An arginine stands on a strand of the target, a deazaflavin-dependent oxidoreductase of the nitroreductase family from Actinomycetota, and in the starting model it meets a glutamate of an antibody Fv. Around it lie neighboring strands, a loop and a stretch of helix.

Target sequence: MARYIAPGRLVRAVVNPLVMRFGAATTLVVRARVTGRTQAVPVNVLDYEGGRYLVAVRGETQWVRNLRAAGECELRRRGRVYRYVAEEVPVEDREPVIAAYRERWDSQVRRFFQALPDPADHPVFRLRQA

Starting Fv: VH: QVQLQESGPGLVAPSQSLSITCTVSGFSLTSFTVNWVRQPPGKGLEWLGMIEASGGTNYNSALKSRLSISKDNSKSQVFLKMNSLHTDDTARYYCARQTVSYFWYWGQGTTVTVSS VL: DIVLTQSPASLSASVGETVTITCRASGNINNVLAWYQQKQGKSPQLLVYYADILADGVPSRFSGSGSGTQYSLKINSLQPDDFGSYYCQHSTKETTFGGGTKLEIK

Folding the sequences together gives this model.
């Protein structure tokens, strides 16, 4: 079984500035560990039981590896920049967060969890304001 | 409150080694990259290197052979070591906390004079 | 890799004037550029990041602009507290600073 679903052709490095200004989408910004350049990726941010989370639906992608190395990131929404520390959630603690995430975005993400059913294949990060 | 404080030897002889400690508070070294930057008297800022939250390092390629950066996460300390000092290494040495690509918090700096 | 060329190296101006400092990059840096202020005897402080976003608490009389290889810091209605040195910065694997601009009171 693949440890991740193949890299998205869509948005990995460059986000259209006009989309960022007018859309409701949230963009994760993190330093790329190899090049030192910024990586920008659209994300669904989960607010759950007083915590804020990112869930890697495609598995261990480049942004996951970059966030592990950097320990921190930004979220950009509606032209504003918010700074966060990112703490990876241990595998044994992921299931409640993943369940809440899937409930909220089920139609969008169902196929990724069907392809990668093991919580170990879905890194989860808790975000705290930096 | 986020704080960084540098502590160093003040005066060091040429050819000796420099050791400076950056002690941090208000954040964890497991969550942020810390950079070292120096400033010779009356001159500009020169980046020396950095250590990532994960422990990975990058160095100014011109100085890499003489530099070593390490940290102790449990003590909230980052260490800079520079070997084979020259009088040109006289400077104020800063540590700074990075967020993505930018240095939001700086220590006060500590002056190191390299002189016989 | 990237070299930042700052100009002017020094600048004299009076309180109330508007000044502009420039930073030219040797290659396209895609707005990944910061400006720092350093007052005499003090540590640098972040003023602007991503070329045009003011850091927290920075007065609106400061503004950054530019794209590609050409960037500027503008200070409107110069105040006594604005005198000091200014540095631009870009980061990839290595971080580089411009040579600095010393802003002195006339």
């Amino acid at each position: 079984m693949a440890r991740y679903i193949a890299p998205g052709r869509l948005v990995r490095a460059v986000v259209n500035p006009l989309v960022m200004r007018f859309g409701a989408a949230t963009t994760l910004v993190v330093r790329a560990r190899v090049t030192g350049r910024t990586q920008a990726v659209p994300v669904n941010v989960l607010d759950y039981e007083g915590g804020r989370y990112l869930v890697a639906v495609r598995g261990e992608t480049q942004w996951v590896r970059n966030l592990r190395a950097a320990g921190e990131c930004e979220l950009r929404r509606r032209g504003r920049v918010y700074r966060y520390v990112a703490e990876e959630v241990p595998v044994e603690d992921r299931e409640p967060v993943i369940a809440a995430y899937r409930e909220r975005w089920d139609s969008q993400v169902r196929r990724f969890f069907q392809a990668l059913p093991d919580p170990a294949d879905h890194p989860v990060f808790r975000l705290r304001q930096a | 409150q986020v704080q960084l404080q540098e502590s160093g030897p003040g005066l060091v002889a040429p050819s000796q080694s420099l050791s400076i400690t950056c002690t941090v508070s208000g954040f964890s070294l497991t969550s942020f990259t810390v950079n070292w930057v120096r400033q010779p008297p009356g001159k500009g800022l020169e980046w020396l290197g950095m250590i990532e939250a994960s422990g990975g390092t990058n160095y100014n390629s011109a100085l890499k052979s003489r530099l070593s950066i390490s940290k102790d996460n449990s003590k909230s300390q980052v260490f800079l070591k520079m070997n084979s000092l020259h009088t040109d290494d006289t400077a104020r040495y800063y540590c700074a906390r990075q967020t993505v690509s930018y240095f939001w918090y700086w220590g006060q700096g500590t002056t190191v004079t390299v002189s016989s | 890799d990237i070299v930042l060329t700052q100009s002017p190296a020094s600048l004299s101006a009076s309180v109330g004037e508007t000044v502009t400092i420039t930073c030219r990059a040797s290659g396209n840096i895609n707005n990944v550029l910061a400006w720092y202020q350093q007052k005499q005897g003090k540590s640098p402080q972040l003023l602007v990041y991503y070329a045009d976003i003011l850091a927290d608490g920075v007065p609106s009389r400061f503004s950054g602009s530019g794209s590609g290889t050409q960037y500027s810091l503008k200070i409107n209605s110069l105040q006594p507290d604005d005198f000091g040195s200014y540095y631009c910065q870009h980061s990839t694997k290595e971080t580089t600073f411009g040579g600095g601009t010393k802003l002195e009171i006339k």

All structures and outcomes here come from computation, not from experiment. Antibody residues are marked HC (heavy chain) or LC (light chain) and numbered sequentially along each chain, while unmarked residues belong to the target. Each design is built on, and compared with, the parent sequence, meaning the best one so far.

Q: HC Ser54, in CDR-H2, rests against Ala69 and shares a backbone hydrogen bond with it. LC Asn30, in CDR-L1, has no steady contact. Does mutating HC serine 54 to alanine and LC asparagine 30 to aspartate affect binding at all?

A: Yes, it is predicted to strengthen it, and this design becomes the parent sequence. HC Ala54 keeps the same contacts, which need no hydroxyl, and LC Asp30 forms a salt bridge with Arg37. The new charge pair may help, but neither mutation is tested alone.

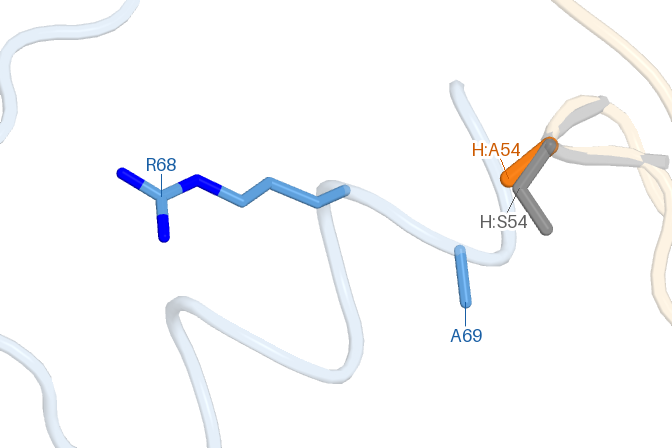
HC serine 54 to alanine near Arg68 and Ala69, with the old side chain gray, the new one orange and target residues blue. Throughout, dashed lines are the polar contacts of just the one model drawn; the discussion ignores those that don't recur across predictions.

Q: LC Thr92, in CDR-L3, only grazes Arg31, Thr35, Gly36 and Arg37. What does LC threonine 92 to serine do to binding?

A: Nothing notable; predicted binding holds steady, and the parent sequence stays. Serine grazes the same residues, so the missing methyl group probably contributes little.

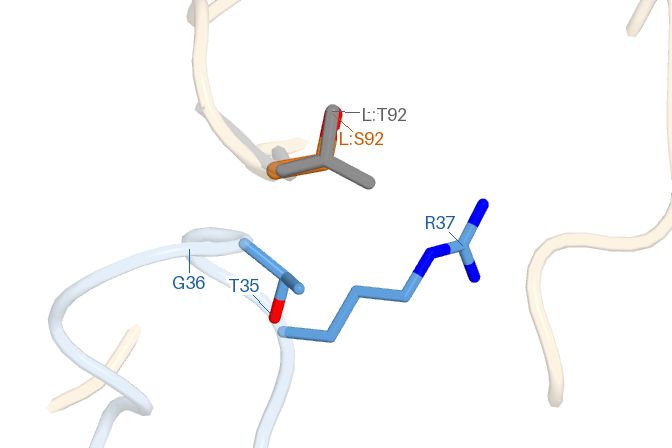
LC threonine 92 to serine beside Thr35, Gly36 and Arg37.

Q: HC Thr99, in CDR-H3, lies against Arg83, and LC Thr92 makes only those light contacts. With HC threonine 99 to tyrosine and LC threonine 92 to asparagine, does the design bind more tightly than the parent sequence?

A: No; modelled binding is far weaker, and both mutations are dropped. HC Tyr99 presses on Glu72, Glu74 and Arg83 and hydrogen-bonds to the backbone of Cys73 and Tyr84, while LC Asn92 stays marginal. These added contacts do not explain the loss, and either mutation could be responsible.

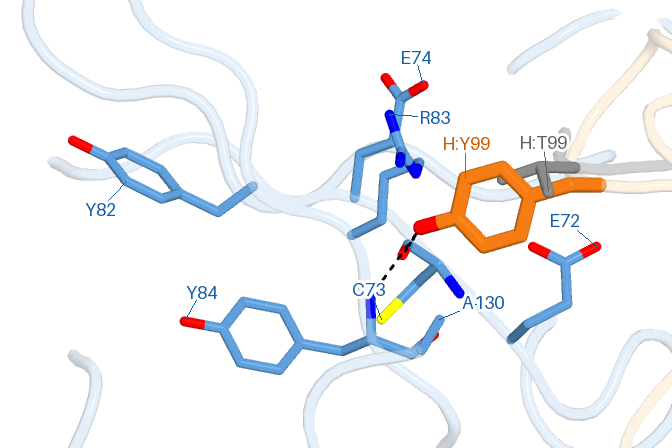
HC threonine 99 to tyrosine among Glu72, Cys73, Glu74, Arg83 and Tyr84.

Q: HC Ser31, in CDR-H1, touches Val85, and LC Asp56, in CDR-L2, forms a salt bridge with Arg83. Do HC serine 31 to glutamate and LC aspartate 56 to tyrosine make a better binder?

A: No, it is predicted to be a much poorer one, and is set aside. The model cannot place the antibody reliably. Tyrosine removes the charge that pairs with Arg83, and glutamate brings a charge toward nonpolar Val85, so either change could be costly.

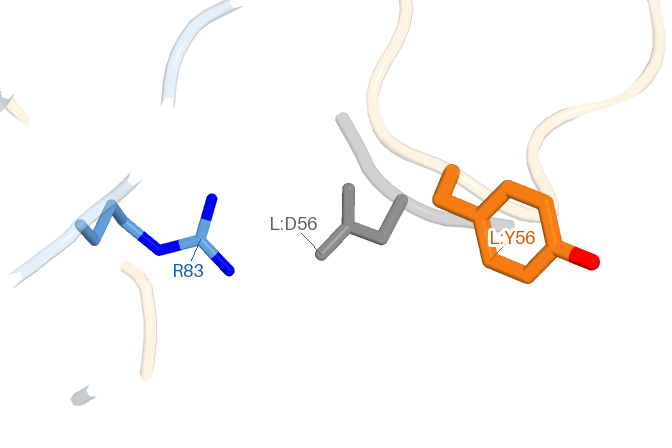
LC aspartate 56 to tyrosine near Arg83, with the variant laid onto the parent's pose.

Q: LC Lys93, in CDR-L3, shares a backbone hydrogen bond with Thr35 in the target's loop. How does LC lysine 93 to arginine compare with the parent sequence in affinity?

A: It matches the parent closely in the prediction and is not adopted. Arginine keeps the hydrogen bond and leans on Val34 and Thr35. Both side chains are long and positive, which likely makes them interchangeable here.

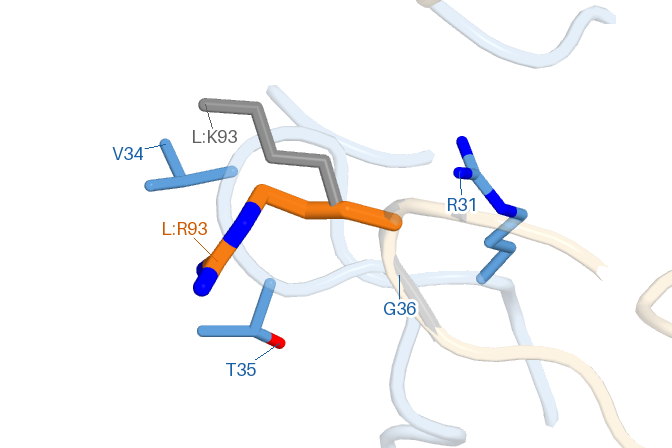
LC lysine 93 to arginine beside Val34, Thr35 and Gly36.

Q: HC Ser31 sits against Val85, and LC Lys93 bonds to the Thr35 backbone. Do HC serine 31 to isoleucine and LC lysine 93 to threonine change binding at all?

A: Yes, they weaken computed binding greatly, and neither is kept. No dependable pose emerges. Both new side chains branch close to the backbone and might crowd a close approach. HC position 31 may simply need a small residue, though its replacements have always come with a second mutation.

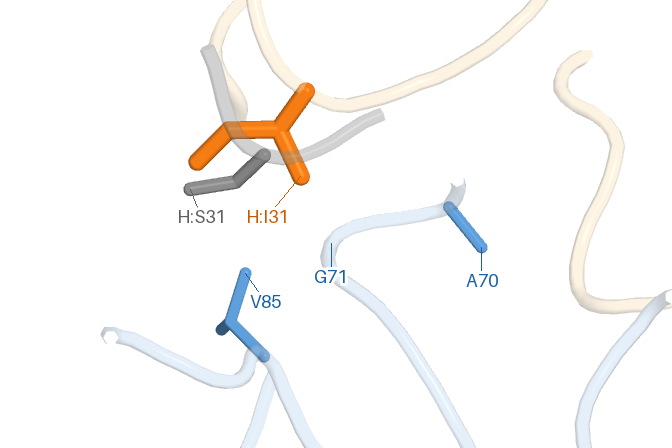
HC serine 31 to isoleucine near Ala70, Gly71 and Val85.

Q: LC Tyr50, in CDR-L2, lies against Glu74 and hydrogen-bonds to it, while LC Asp56 pairs with Arg83. What do LC tyrosine 50 to phenylalanine and LC aspartate 56 to leucine do to binding?

A: They are predicted to weaken it severely, so the parent sequence stands. The antibody's placement becomes uncertain. The mutations remove a hydroxyl and a carboxylate facing charged target residues, which probably need polar partners, but their separate costs are unknown.

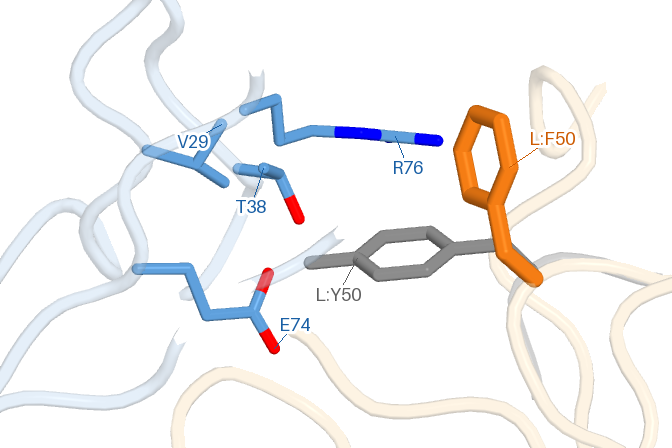
LC tyrosine 50 to phenylalanine near Glu74 and Arg76, with the variant laid onto the parent's pose.

Q: LC Val32, in CDR-L1, just brushes Thr38, and LC Ile53, in CDR-L2, just brushes Val81. With LC valine 32 to asparagine and LC isoleucine 53 to tryptophan, does the design bind more tightly?

A: No; binding is expected to be far weaker, and the pair is discarded. LC Asn32 still hardly reaches Thr38, while LC Trp53 settles against Gly79 and Val81. The contacts offer no clear cause for the drop.

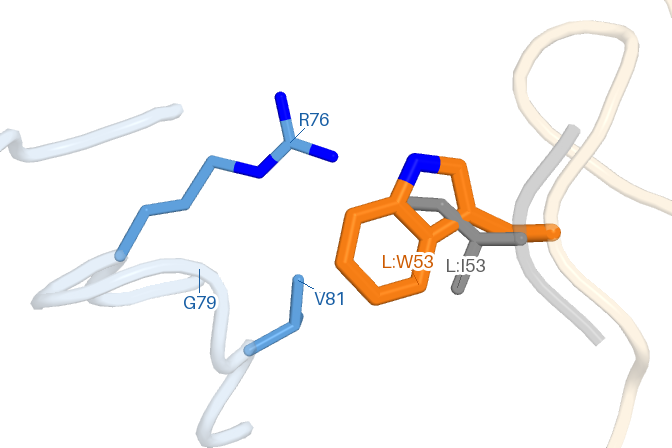
LC isoleucine 53 to tryptophan beside Arg76, Gly79 and Val81.

Q: HC Glu52, in CDR-H2, forms the salt bridge with Arg31 and touches Ala69. Does HC glutamate 52 to tryptophan give a better binder than the parent sequence?

A: Yes, it is the better binder in the prediction and becomes the new parent sequence. The indole ring lies against Arg31, Arg33, Ala69 and Ala70. HC Met50 and HC Gln98 now also contact Arg31, the glutamine with a hydrogen bond. A broad aromatic face suits both arginine and alanine, and this packing apparently outweighs the lost salt bridge.

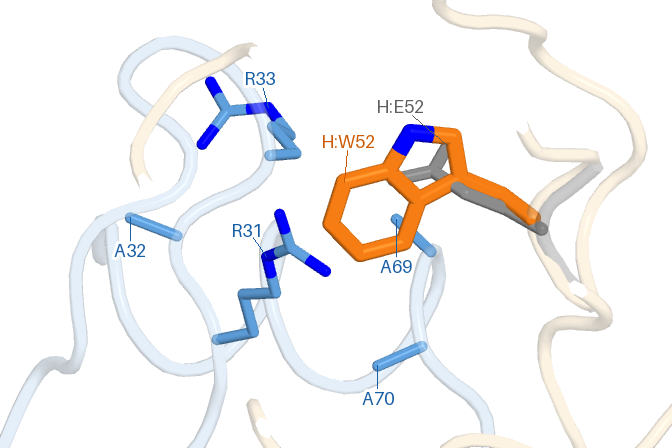
HC glutamate 52 to tryptophan among Arg31, Arg33, Ala69 and Ala70.

Q: HC Trp52 now spans Arg31, Arg33, Ala69 and Ala70. How does HC tryptophan 52 to tyrosine compare with the parent sequence in affinity?

A: It falls far short in the model, so the tryptophan stays. Tyrosine hydrogen-bonds to the Ala32 backbone but, of the former packing partners, keeps only Ala69. LC Lys93 also loses its packing against Val34 and Thr35. The smaller ring seems unable to span the patch, so aromatic character alone is not enough.

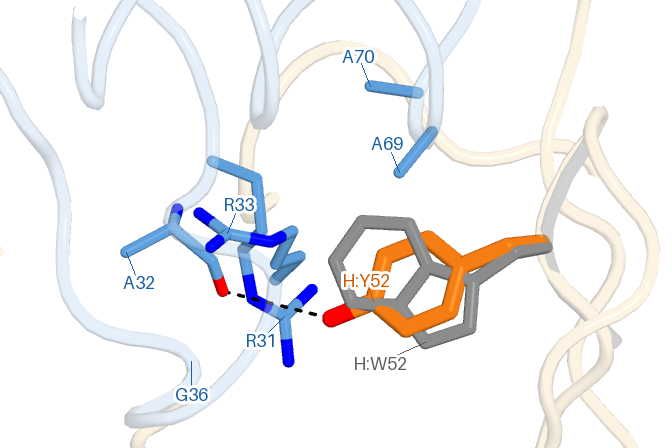
HC tryptophan 52 to tyrosine near Arg31, Ala32, Arg33, Ala69 and Ala70.

Q: HC Ala53, in CDR-H2, touches Ala70 and shares a backbone hydrogen bond with Ala69. Does HC alanine 53 to tryptophan have any effect on binding?

A: Yes, it is predicted to weaken it drastically, and it is not kept. The model finds no convincing arrangement of the complex. With the two backbones close enough to bond, there is probably no room for a bulky ring.

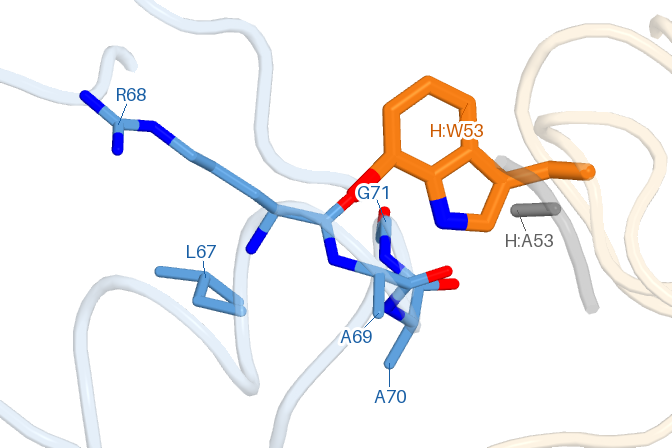
HC alanine 53 to tryptophan beside Arg68, Ala69, Ala70 and Gly71.

Q: HC Trp52 covers Arg31, Arg33, Ala69 and Ala70, and HC Ala53 sits against the same two alanines. What do HC tryptophan 52 to glutamate and HC alanine 53 to serine do to binding?

A: They weaken computed binding sharply, and the parent sequence is unchanged. No trustworthy pose remains. Losing the ring presumably costs something, but the previous parent held its pose with HC Glu52 and differs from this design only at HC position 53. That suggests even an added hydroxyl is unwelcome in this snug, nonpolar spot.

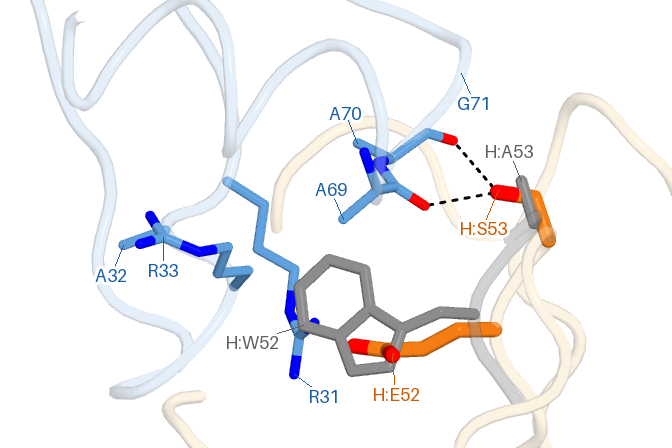
HC tryptophan 52 to glutamate and HC alanine 53 to serine near Arg31, Arg33, Ala69 and Ala70.

Q: LC Ile53 skims Val81, and LC Ser91, in CDR-L3, skims Arg31, Gly36 and Arg37. With LC isoleucine 53 to phenylalanine and LC serine 91 to leucine, does the design bind more tightly?

A: No; predicted binding is weaker, and both are left behind. LC Phe53 rests on Val81 and LC Leu91 on Arg31, but HC Ser101 loses a hydrogen bond to Thr38 and LC Lys93 comes away from Val34. The added bulk at either position may shift the fit elsewhere.

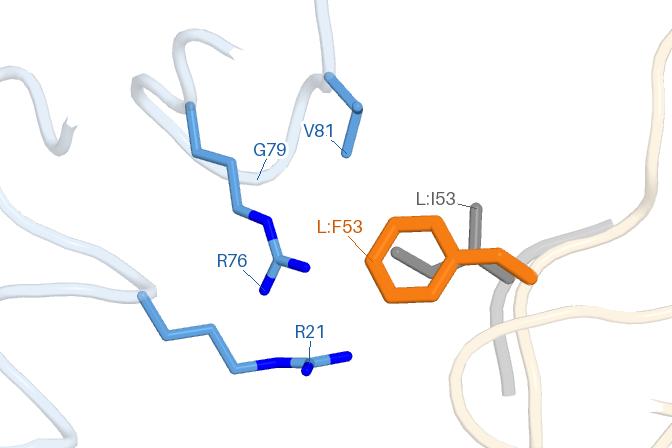
LC isoleucine 53 to phenylalanine near Arg76, Gly79 and Val81.

Q: HC Thr99 lies against Arg83. Does HC threonine 99 to isoleucine make a better binder than the parent sequence?

A: No, the two are predicted to be on par, and the threonine stays. Isoleucine keeps the Arg83 contact, HC Phe32 gains one with Ala130, and HC Ser101 loses its hydrogen bond to Thr38. A compact, branched side chain appears sufficient, with or without a hydroxyl.

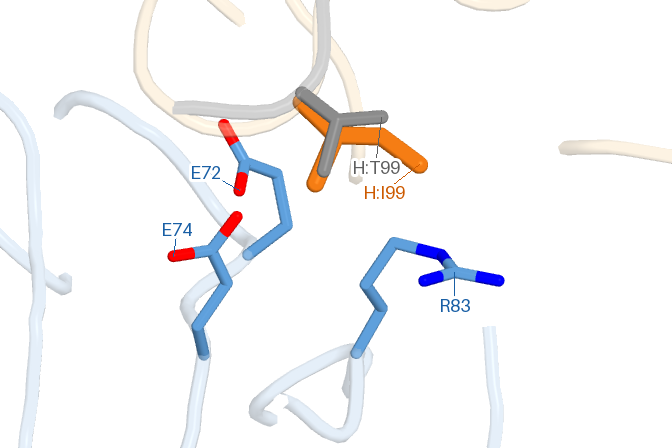
HC threonine 99 to isoleucine beside Glu72, Glu74 and Arg83.

Q: HC Ala53 meets Ala69 and Ala70, and HC Thr99 meets Arg83. How does a design with HC alanine 53 to tryptophan and HC threonine 99 to asparagine compare with the parent sequence in affinity?

A: It falls far short in the prediction and is not carried forward. The pose is again unreliable. HC Trp53 has this effect on its own, so the asparagine evidently does not rescue it, and little else can be said about that mutation.

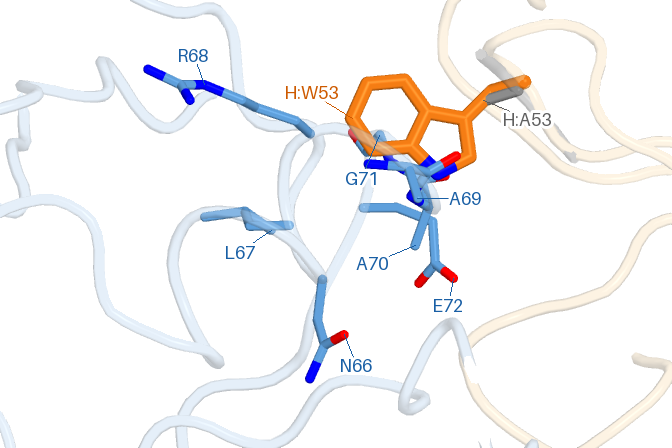
HC alanine 53 to tryptophan near Arg68, Ala69, Ala70 and Gly71, with the variant laid onto the parent's pose.

The best design overall carries HC serine 54 to alanine, LC asparagine 30 to aspartate and HC glutamate 52 to tryptophan. It is predicted to bind far better than the starting Fv, and its interface is modelled with confidence.

Final sequence: VH: QVQLQESGPGLVAPSQSLSITCTVSGFSLTSFTVNWVRQPPGKGLEWLGMIWAAGGTNYNSALKSRLSISKDNSKSQVFLKMNSLHTDDTARYYCARQTVSYFWYWGQGTTVTVSS VL: DIVLTQSPASLSASVGETVTITCRASGNIDNVLAWYQQKQGKSPQLLVYYADILADGVPSRFSGSGSGTQYSLKINSLQPDDFGSYYCQHSTKETTFGGGTKLEIK

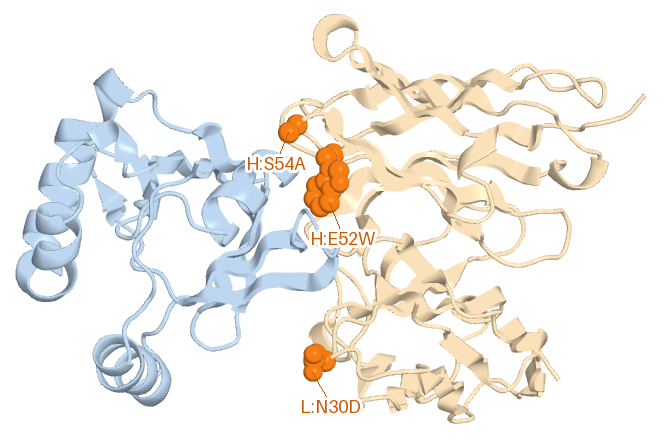
The whole final complex, with the target pale blue, the binder pale orange and the side chains that differ from the start as orange spheres.

The predictions favor tryptophan at HC 52, spanning Arg31, Arg33, Ala69 and Ala70, with HC Met50 and HC Gln98 also meeting Arg31. Beside it, alanines at HC 53 and 54 bond through their backbones to Ala69. HC Val100 lies across Val29, Val30, Cys73 and Glu74, HC Phe32 meets Glu72 and Val85, and HC Trp104 joins a compact threonine or isoleucine at HC 99 against Arg83.

On the light chain, the predictions favor keeping polar partners for the target's charges: LC Tyr50 for Glu74 and LC Asp56 for Arg83. Lysine or arginine serves at LC 93, and threonine or serine at LC 92. LC Asp30 is retained, although its salt bridge to Arg37 is not a steady feature of the final model.

The clearest things to avoid are tyrosine in place of HC Trp52 and tryptophan, or probably even serine, at HC 53. Paired mutations also caution against larger residues at HC 31 and LC 91, aromatic rings at HC 99 and LC 53, and the loss of the polar groups at LC 50 and 56. On this target, extra contacts at one position often come with no gain in predicted binding.